# Reading the interface between a minibinder and a bacterial exonuclease

The starting design is a 63-residue minibinder that rests two helices against its target, a bacterial exonuclease.

Target sequence: MEAYLDIETTSLLNCGGIITVIGIYITDGIEEKFIQLIGEEVTGDNLLKALEGVEIIYTYNGSEFDLPFIKEYIGIALADYFKHIDLKHDCWRKNLFGGLKKVEKTLGIERKTKGIDGIKAIELWGRYKNFKDEEALKTLLEYNKEDVMNLKKIKEILCK

Starting design: MLEEFERFARSLDRKELEELLEYFYREFQAVDKALAGNPKAWDKGMKLMREILKIIEDAIEDL

Structure prediction before any mutation:
Amino acid sequence: MEAYLDIETTSLLNCGGIITVIGIYITDGIEEKFIQLIGEEVTGDNLLKALEGVEIIYTYNGSEFDLPFIKEYIGIALADYFKHIDLKHDCWRKNLFGGLKKVEKTLGIERKTKGIDGIKAIELWGRYKNFKDEEALKTLLEYNKEDVMNLKKIKEILCK
Amino acid sequence: MLEEFERFARSLDRKELEELLEYFYREFQAVDKALAGNPKAWDKGMKLMREILKIIEDAIEDL
């Protein structure tokens, strides 16, 4: 089984933030599952349970961001349990540079969650937390899911 | 005002821009906390913080 993972946070690494969402797409080529850990659900036990049976985790820039943040915030070094492939490096070998959205644009991957980036994602969580804005949470979850699913699309393109 | 900030940001090197980015991410969290009791002020403060962070990120990307 392989997994595609992306986190949402309230800050950069080492800036006193938290992880707000962990999105995980899991497949063995036949069956597939999508899981989101949200707010208080973001725990070490829930993360390891969600990844049970996974051999390889794919991220984009997760070597520099997602994995260190998970280690700092919830105390799990995922690379100690799973093989990790950071698709940013595979993109570099194909002369695809920049952030995830730039790579998506170059590869012709269209986004439904237009006008949303990591900074806006922090605001959406703040609206949900401070003002119980359920639509903001829904939008954040859709954005996170699209990021996760686009990792799968990128991996499929790069493996052709 | 933001035009002047943008000119300042674009005069900085990568290390200075990364330090500025960290500073404004902390300010973003502080504004969120300080204004949480006032939705109108919160919206205005968060909009300003997003614009500032976007300027810094664009300057880093354009290096």

Binder helix 2 lies along the target loop from Ser11 to Cys15 and reaches the target helix running from Ile119 to Phe131. Binder helix 3 follows that same target helix. All structures and effects described here come from a prediction model, and real binding may differ.

Each design changes the parent sequence, meaning the best one so far.

## Q29M

Problem: Binder Gln29, in helix 2, only grazes the target loop around Ser11 and Cys15. How does methionine fare there?

Solution: The change is predicted to be neutral and is not kept. Met29 packs against target Ser11, Cys15 and Gly16, but binder Met46 loses target Glu123, so gain and loss may cancel.

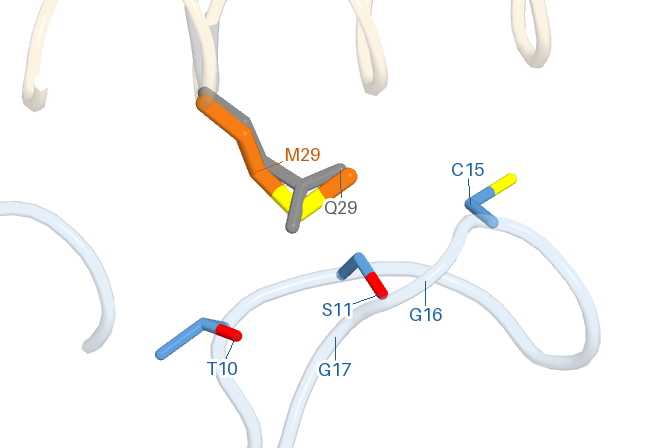
Q29M beside target Ser11, Cys15 and Gly16, with the old side chain gray, the new one orange and target residues blue. Throughout, dashed lines are the polar contacts of just the one model drawn; the text follows the consensus of the predictions, so the two can differ.

## A36D

Problem: Ala36, in the binder loop between helices 2 and 3, rests on target Asn130. What does aspartate do?

Solution: It is expected to reduce affinity and is dropped. Asp36 still touches Asn130, while binder Arg50 stops packing on target Glu123. A charge with no partner may be costly here.

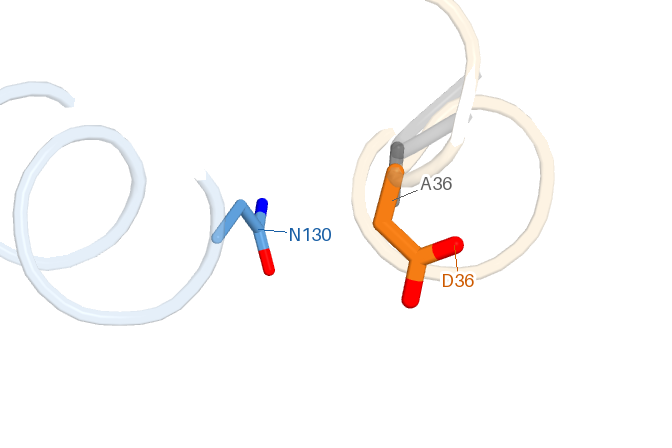
A36D next to target Asn130.

## Y25F

Problem: Tyr25, in binder helix 2, packs against target Ser11, Leu12 and Ile122. What happens without its hydroxyl?

Solution: Predicted affinity is lower, so tyrosine stays. Phe25 loses Leu12, binder Leu21 and Glu22 slip off the target loop, and binder Glu57 nears the like-charged target Asp117. The hydroxyl may help seat helix 2.

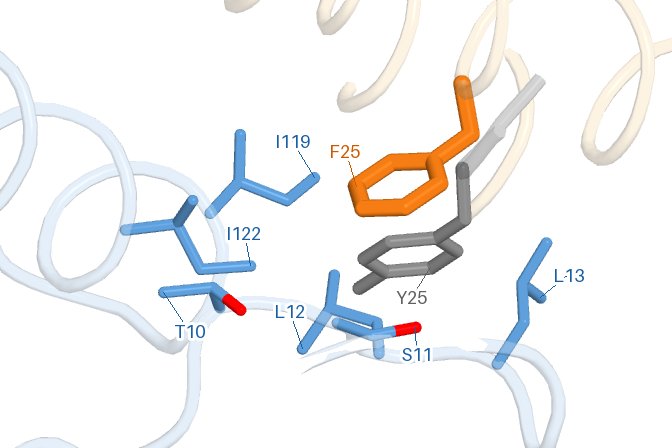
Y25F among target Ser11, Leu12 and Ile122.

## D32N

Problem: Asp32, in binder helix 2, forms a salt bridge with target Lys129 and a hydrogen bond with Asn130. How does an uncharged amide compare?

Solution: The change is computed to be favorable and enters the parent sequence. Asn32 gives up the salt bridge but adds a backbone hydrogen bond with Asn130. An amide can both donate and accept hydrogen bonds, which probably suits this partner.

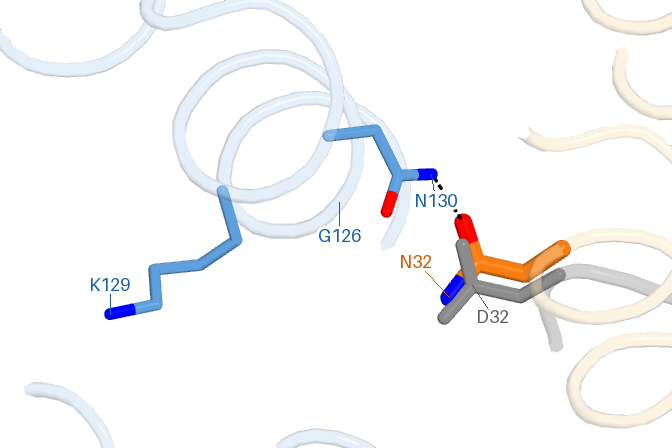
D32N near target Lys129 and Asn130.

## D43K

Problem: Asp43, in binder helix 3, makes a salt bridge with target Arg127. What follows from reversing its charge?

Solution: Predicted affinity is much lower, and the design is discarded. Lys43 finds no steady partner, and binder Asn32 loses its backbone hydrogen bond. Repulsion from Arg127 is a likely cause.

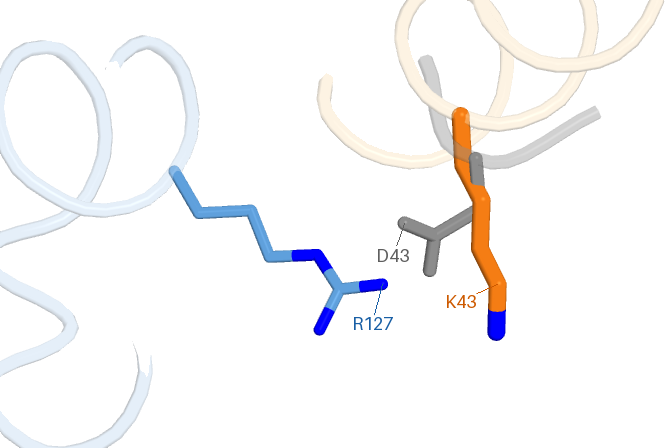
D43K opposite target Arg127.

## W42N

Problem: Trp42, in binder helix 3, lies across target Glu123, Gly126, Arg127 and Phe131. What is the effect of asparagine?

Solution: It is predicted to be very harmful and is rejected. The model no longer places the binder with confidence. A small polar group probably cannot replace the broad ring covering the space over Gly126.

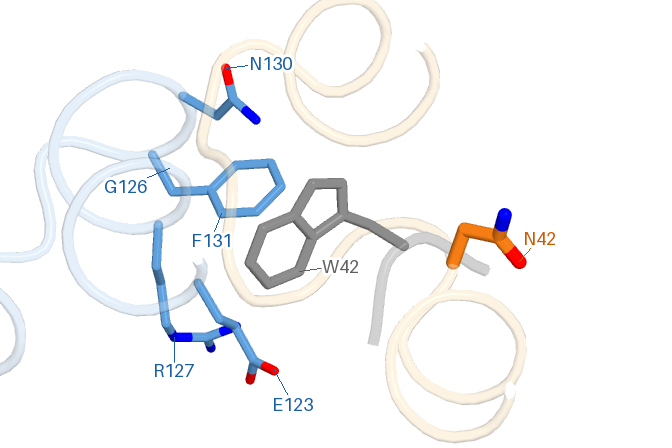
W42N, laid onto the parent's pose, with target Glu123, Gly126, Arg127 and Phe131.

## P39E + K54R

Problem: In binder helix 3, Pro39 packs on target Phe131, and Lys54 brushes target Ile119. How do glutamate and arginine perform together?

Solution: The pair is expected to enhance affinity, and both are carried forward. Glu39 keeps Phe131 and forms a salt bridge with target Arg127, while Arg54 forms one with target Asp117. These plausibly outweigh binder Arg26 losing target Asn14 and Cys15, though neither change can be credited alone.

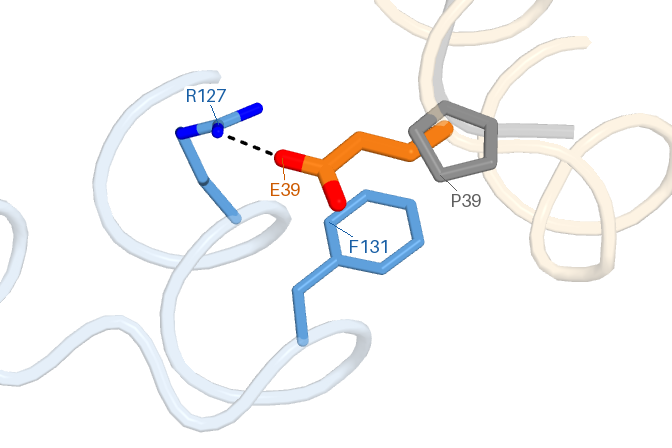
P39E beside target Arg127 and Phe131.

## E57W

Problem: Glu57, in binder helix 3, touches target Ile119. What does a large aromatic ring do here?

Solution: Predicted affinity is about the same, and the parent sequence stands. Trp57 also touches Ile119, so its extra bulk appears to find no new partner.

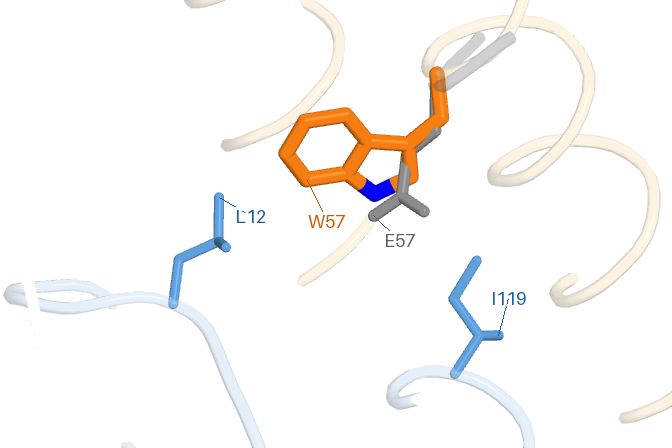
E57W near target Leu12 and Ile119.

## D43E

Problem: Binder Asp43 pairs with target Arg127. Does lengthening the acid by one carbon matter?

Solution: The change is predicted to be harmless but is not adopted. Glu43 keeps the salt bridge and adds packing on Arg127. Given the lysine result, charge seems to matter more than length.

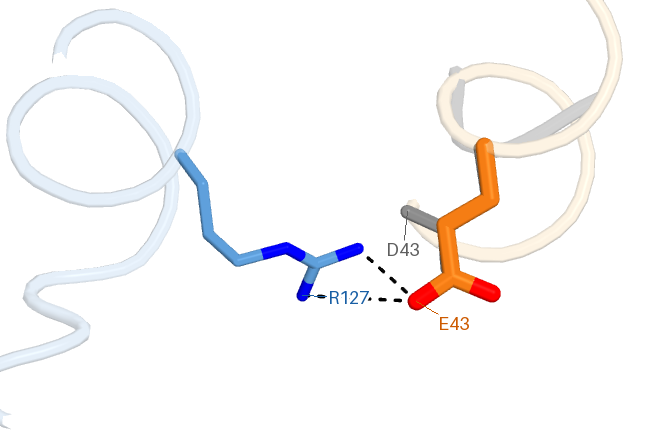
D43E opposite target Arg127.

## Q29H

Problem: Binder Gln29 now packs on target Thr10 and hydrogen bonds to its backbone. How does histidine compare?

Solution: It is computed to be unfavorable, so glutamine remains. His29 makes no lasting target contact. Flexible glutamine and methionine may reach the loop where a shorter, stiffer side chain cannot.

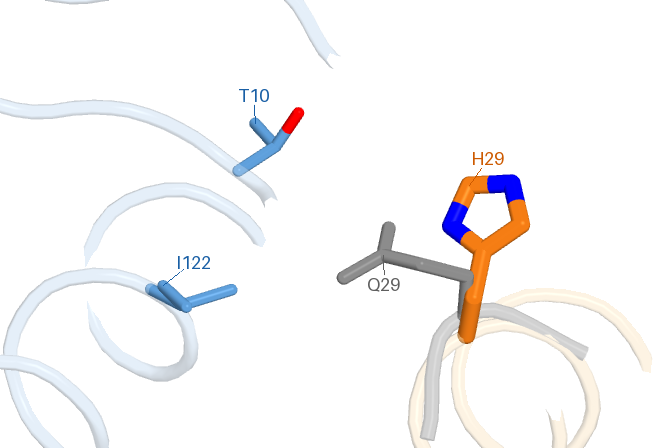
Q29H with target Thr10 and Ile122.

## E39D + R50Q

Problem: Binder Glu39 contacts target Arg127 and Phe131. Arg50, also in helix 3, packs on target Ile119 and the like-charged Lys120, and forms a salt bridge with Glu123. What do aspartate and glutamine do?

Solution: Together they are predicted to be deleterious, and neither is kept. Asp39 retains only Phe131, while Gln50 packs on Ile119 and Glu123 and hydrogen bonds to the latter. Both salt bridges disappear, and either loss could be responsible.

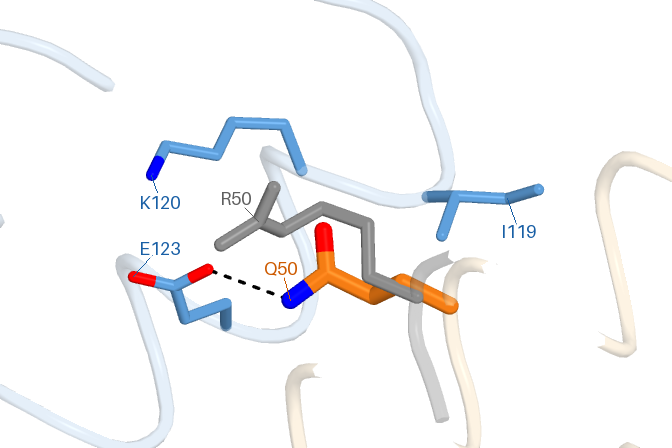
R50Q beside target Ile119, Lys120 and Glu123.

## F28M

Problem: Phe28, in binder helix 2, packs against target Ile119, Ile122 and Glu123. How does methionine fare?

Solution: Predicted affinity is higher, and Met28 joins the parent sequence. It touches only Ile122, so the contacts do not explain the gain. A flexible chain may simply fit more easily.

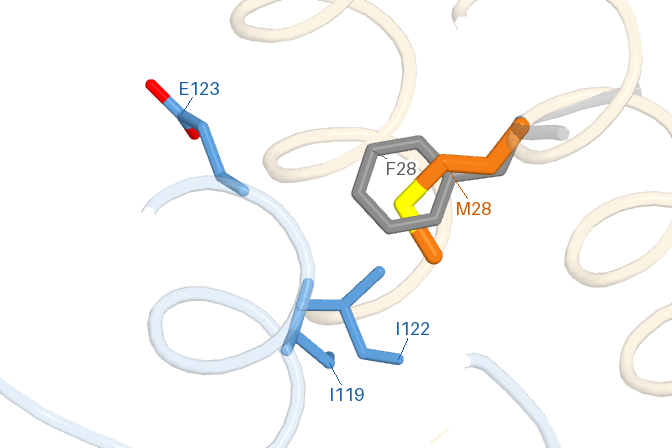
F28M among target Ile119, Ile122 and Glu123.

## M1G

Problem: Met1, at the binder's N-terminus, has no steady target contact. What happens with glycine?

Solution: The change is predicted to be beneficial and is retained. Gly1 makes no steady contact either, so the cause is unclear. Elsewhere, binder Glu22 gains a hydrogen bond to target Asn14, binder Arg54 gains one to the target Gly115 backbone, and binder Gln29 packs on target Ser11.

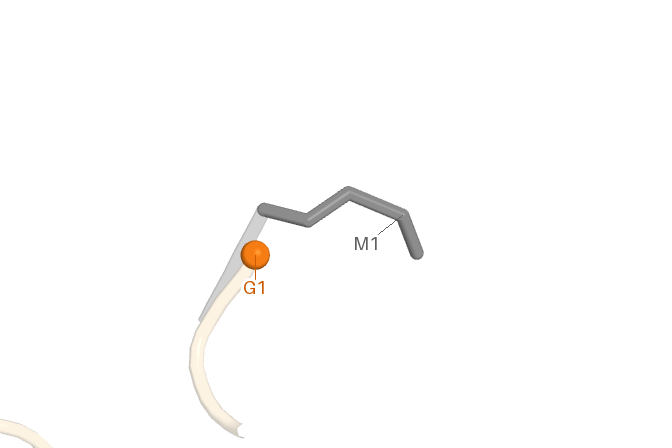
M1G, with no target residue close enough to be drawn.

## N32D

Problem: Binder Asn32 hydrogen bonds with target Asn130, including through the backbone. How does aspartate do in the current parent sequence?

Solution: It is expected to reduce affinity, so asparagine stays. The salt bridge to target Lys129 returns, but the backbone bond goes, as does binder Gln29's packing on target Ser11. This supports the earlier preference for an amide.

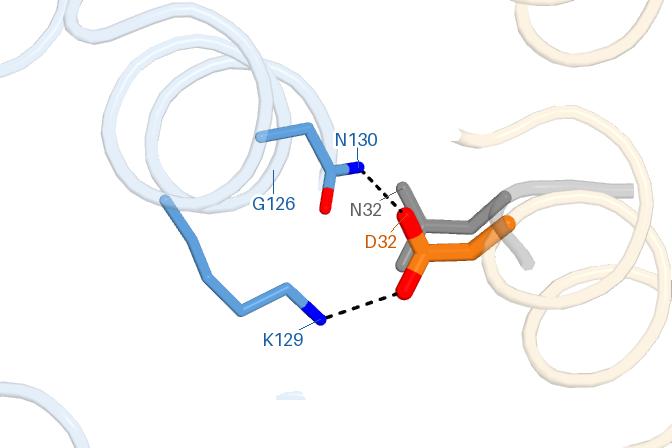
N32D near target Lys129 and Asn130.

## A36I

Problem: Binder Ala36 sits against target Asn130. What does a larger, branched nonpolar residue do?

Solution: The change is predicted to be neutral and is left out. Ile36 keeps the contact. Binder Glu61 gains a hydrogen bond to the target Gly99 backbone, while binder Gln29 and Asn32 each lose one. Bulk seems better tolerated here than negative charge.

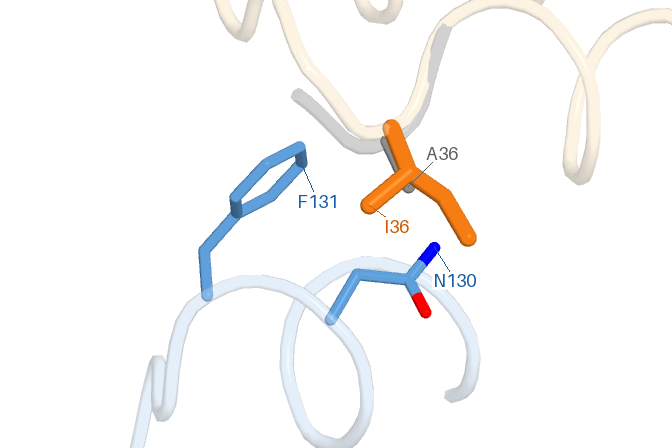
A36I beside target Asn130 and Phe131.

## E22K

Problem: Glu22, in binder helix 2, hydrogen bonds to target Asn14 and packs on Cys15. What is the effect of lysine?

Solution: Predicted affinity falls, and glutamate is retained. Lys22 keeps only Cys15, and binder Arg26 loses its hydrogen bond to the Asn14 backbone. The acid may both engage Asn14 and help position Arg26.

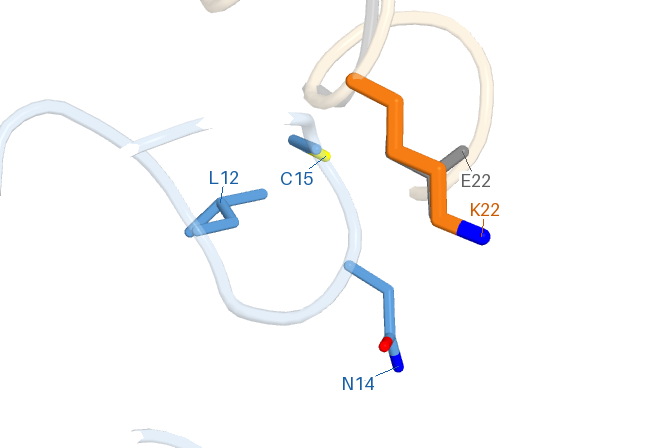
E22K near target Asn14 and Cys15.

## D58E

Problem: Asp58, in binder helix 3, has no stable partner on the target. Does glutamate make a difference?

Solution: Predicted affinity is essentially unchanged, as is the parent sequence. Glu58 also stays clear of the target, which likely explains the result.

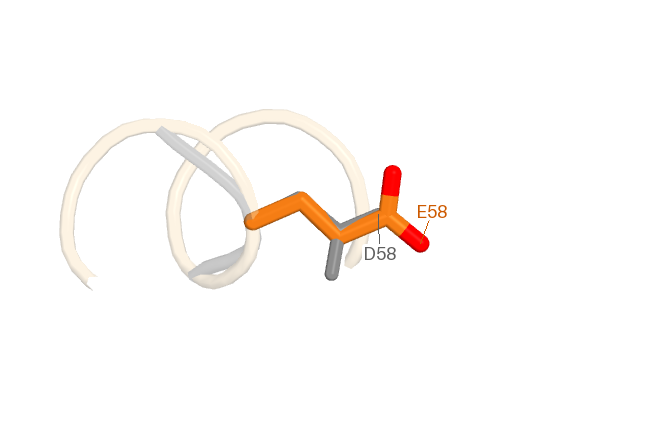
D58E, with no target residue near enough to show.

## E22S

Problem: Binder Glu22 contacts target Asn14 and Cys15. How does a small polar serine compare?

Solution: It is computed to be unfavorable and is dropped. Ser22 only skims target Leu12 and Cys15, and binder Arg26 again loses its bond to Asn14. With lysine, this suggests a need for both reach and a hydrogen bond acceptor.

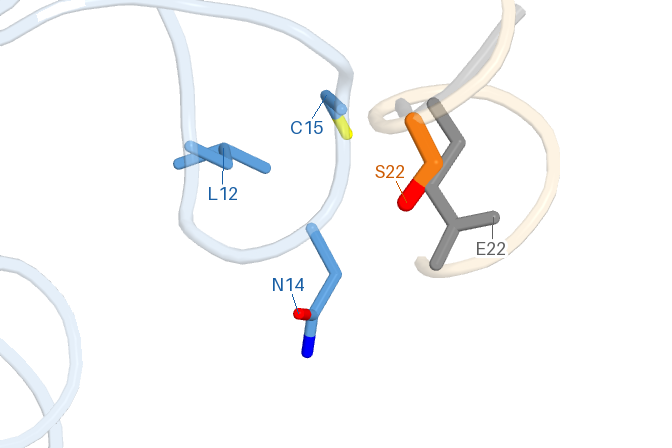
E22S beside target Leu12, Asn14 and Cys15.

## A36L + W42F

Problem: Binder Ala36 touches target Asn130, and binder Trp42 covers target Glu123, Gly126, Arg127 and Phe131. How do leucine and phenylalanine fare together?

Solution: The pair is predicted to be strongly deleterious and is rejected. Leu36 keeps Asn130, but Phe42 loses Glu123, and binder Asp43 ends up near that like charge. The W42N and A36I results point toward the smaller ring as the cause, although this design cannot separate the two changes.

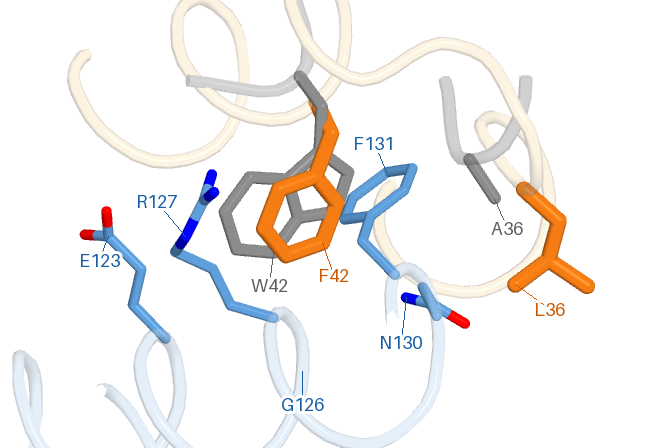
A36L + W42F with target Glu123, Gly126, Arg127, Asn130 and Phe131.

## The overall best design

The best design carries M1G + F28M + D32N + P39E + K54R. Its predicted affinity is much higher than the starting design's, and its interface is modelled with confidence.

Final design: GLEEFERFARSLDRKELEELLEYFYREMQAVNKALAGNEKAWDKGMKLMREILRIIEDAIEDL

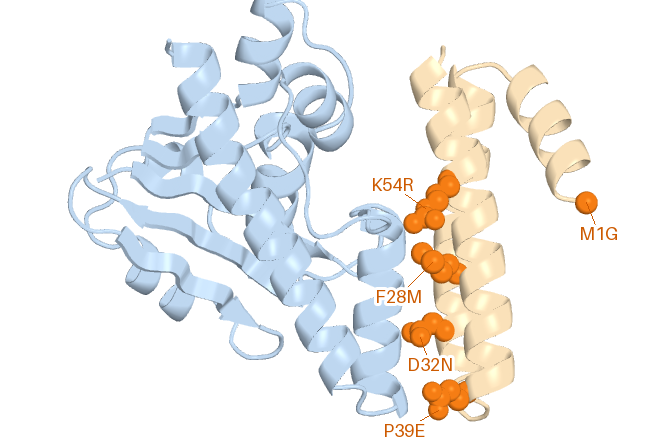
The whole final complex, with the target pale blue, the binder pale orange and side chains that differ from the start as orange spheres.

## What this target wants from a binder

Along the target helix, the predictions favor tryptophan at binder position 42, over Gly126, and either acid at 43, facing Arg127. They also favor an amide at 32 for target Asn130 and methionine over phenylalanine at 28, against target Ile122. Binder Glu39, Arg50 and Arg54 complement target Arg127, Glu123 and Asp117 respectively, though the evidence for them comes only from paired changes.

At the target loop, the predictions favor binder Glu22 for Asn14, binder Tyr25 for Leu12, and a long, flexible glutamine or methionine at 29. Binder positions 57 and 58 tolerate the changes tried, and 36 accepts alanine or isoleucine. Glycine is preferred at 1, for no evident reason.

The largest predicted losses come with a smaller residue at 42 or a positive charge at 43. The predictions also argue against aspartate at 32 or 36, lysine or serine at 22, phenylalanine at 25 and histidine at 29.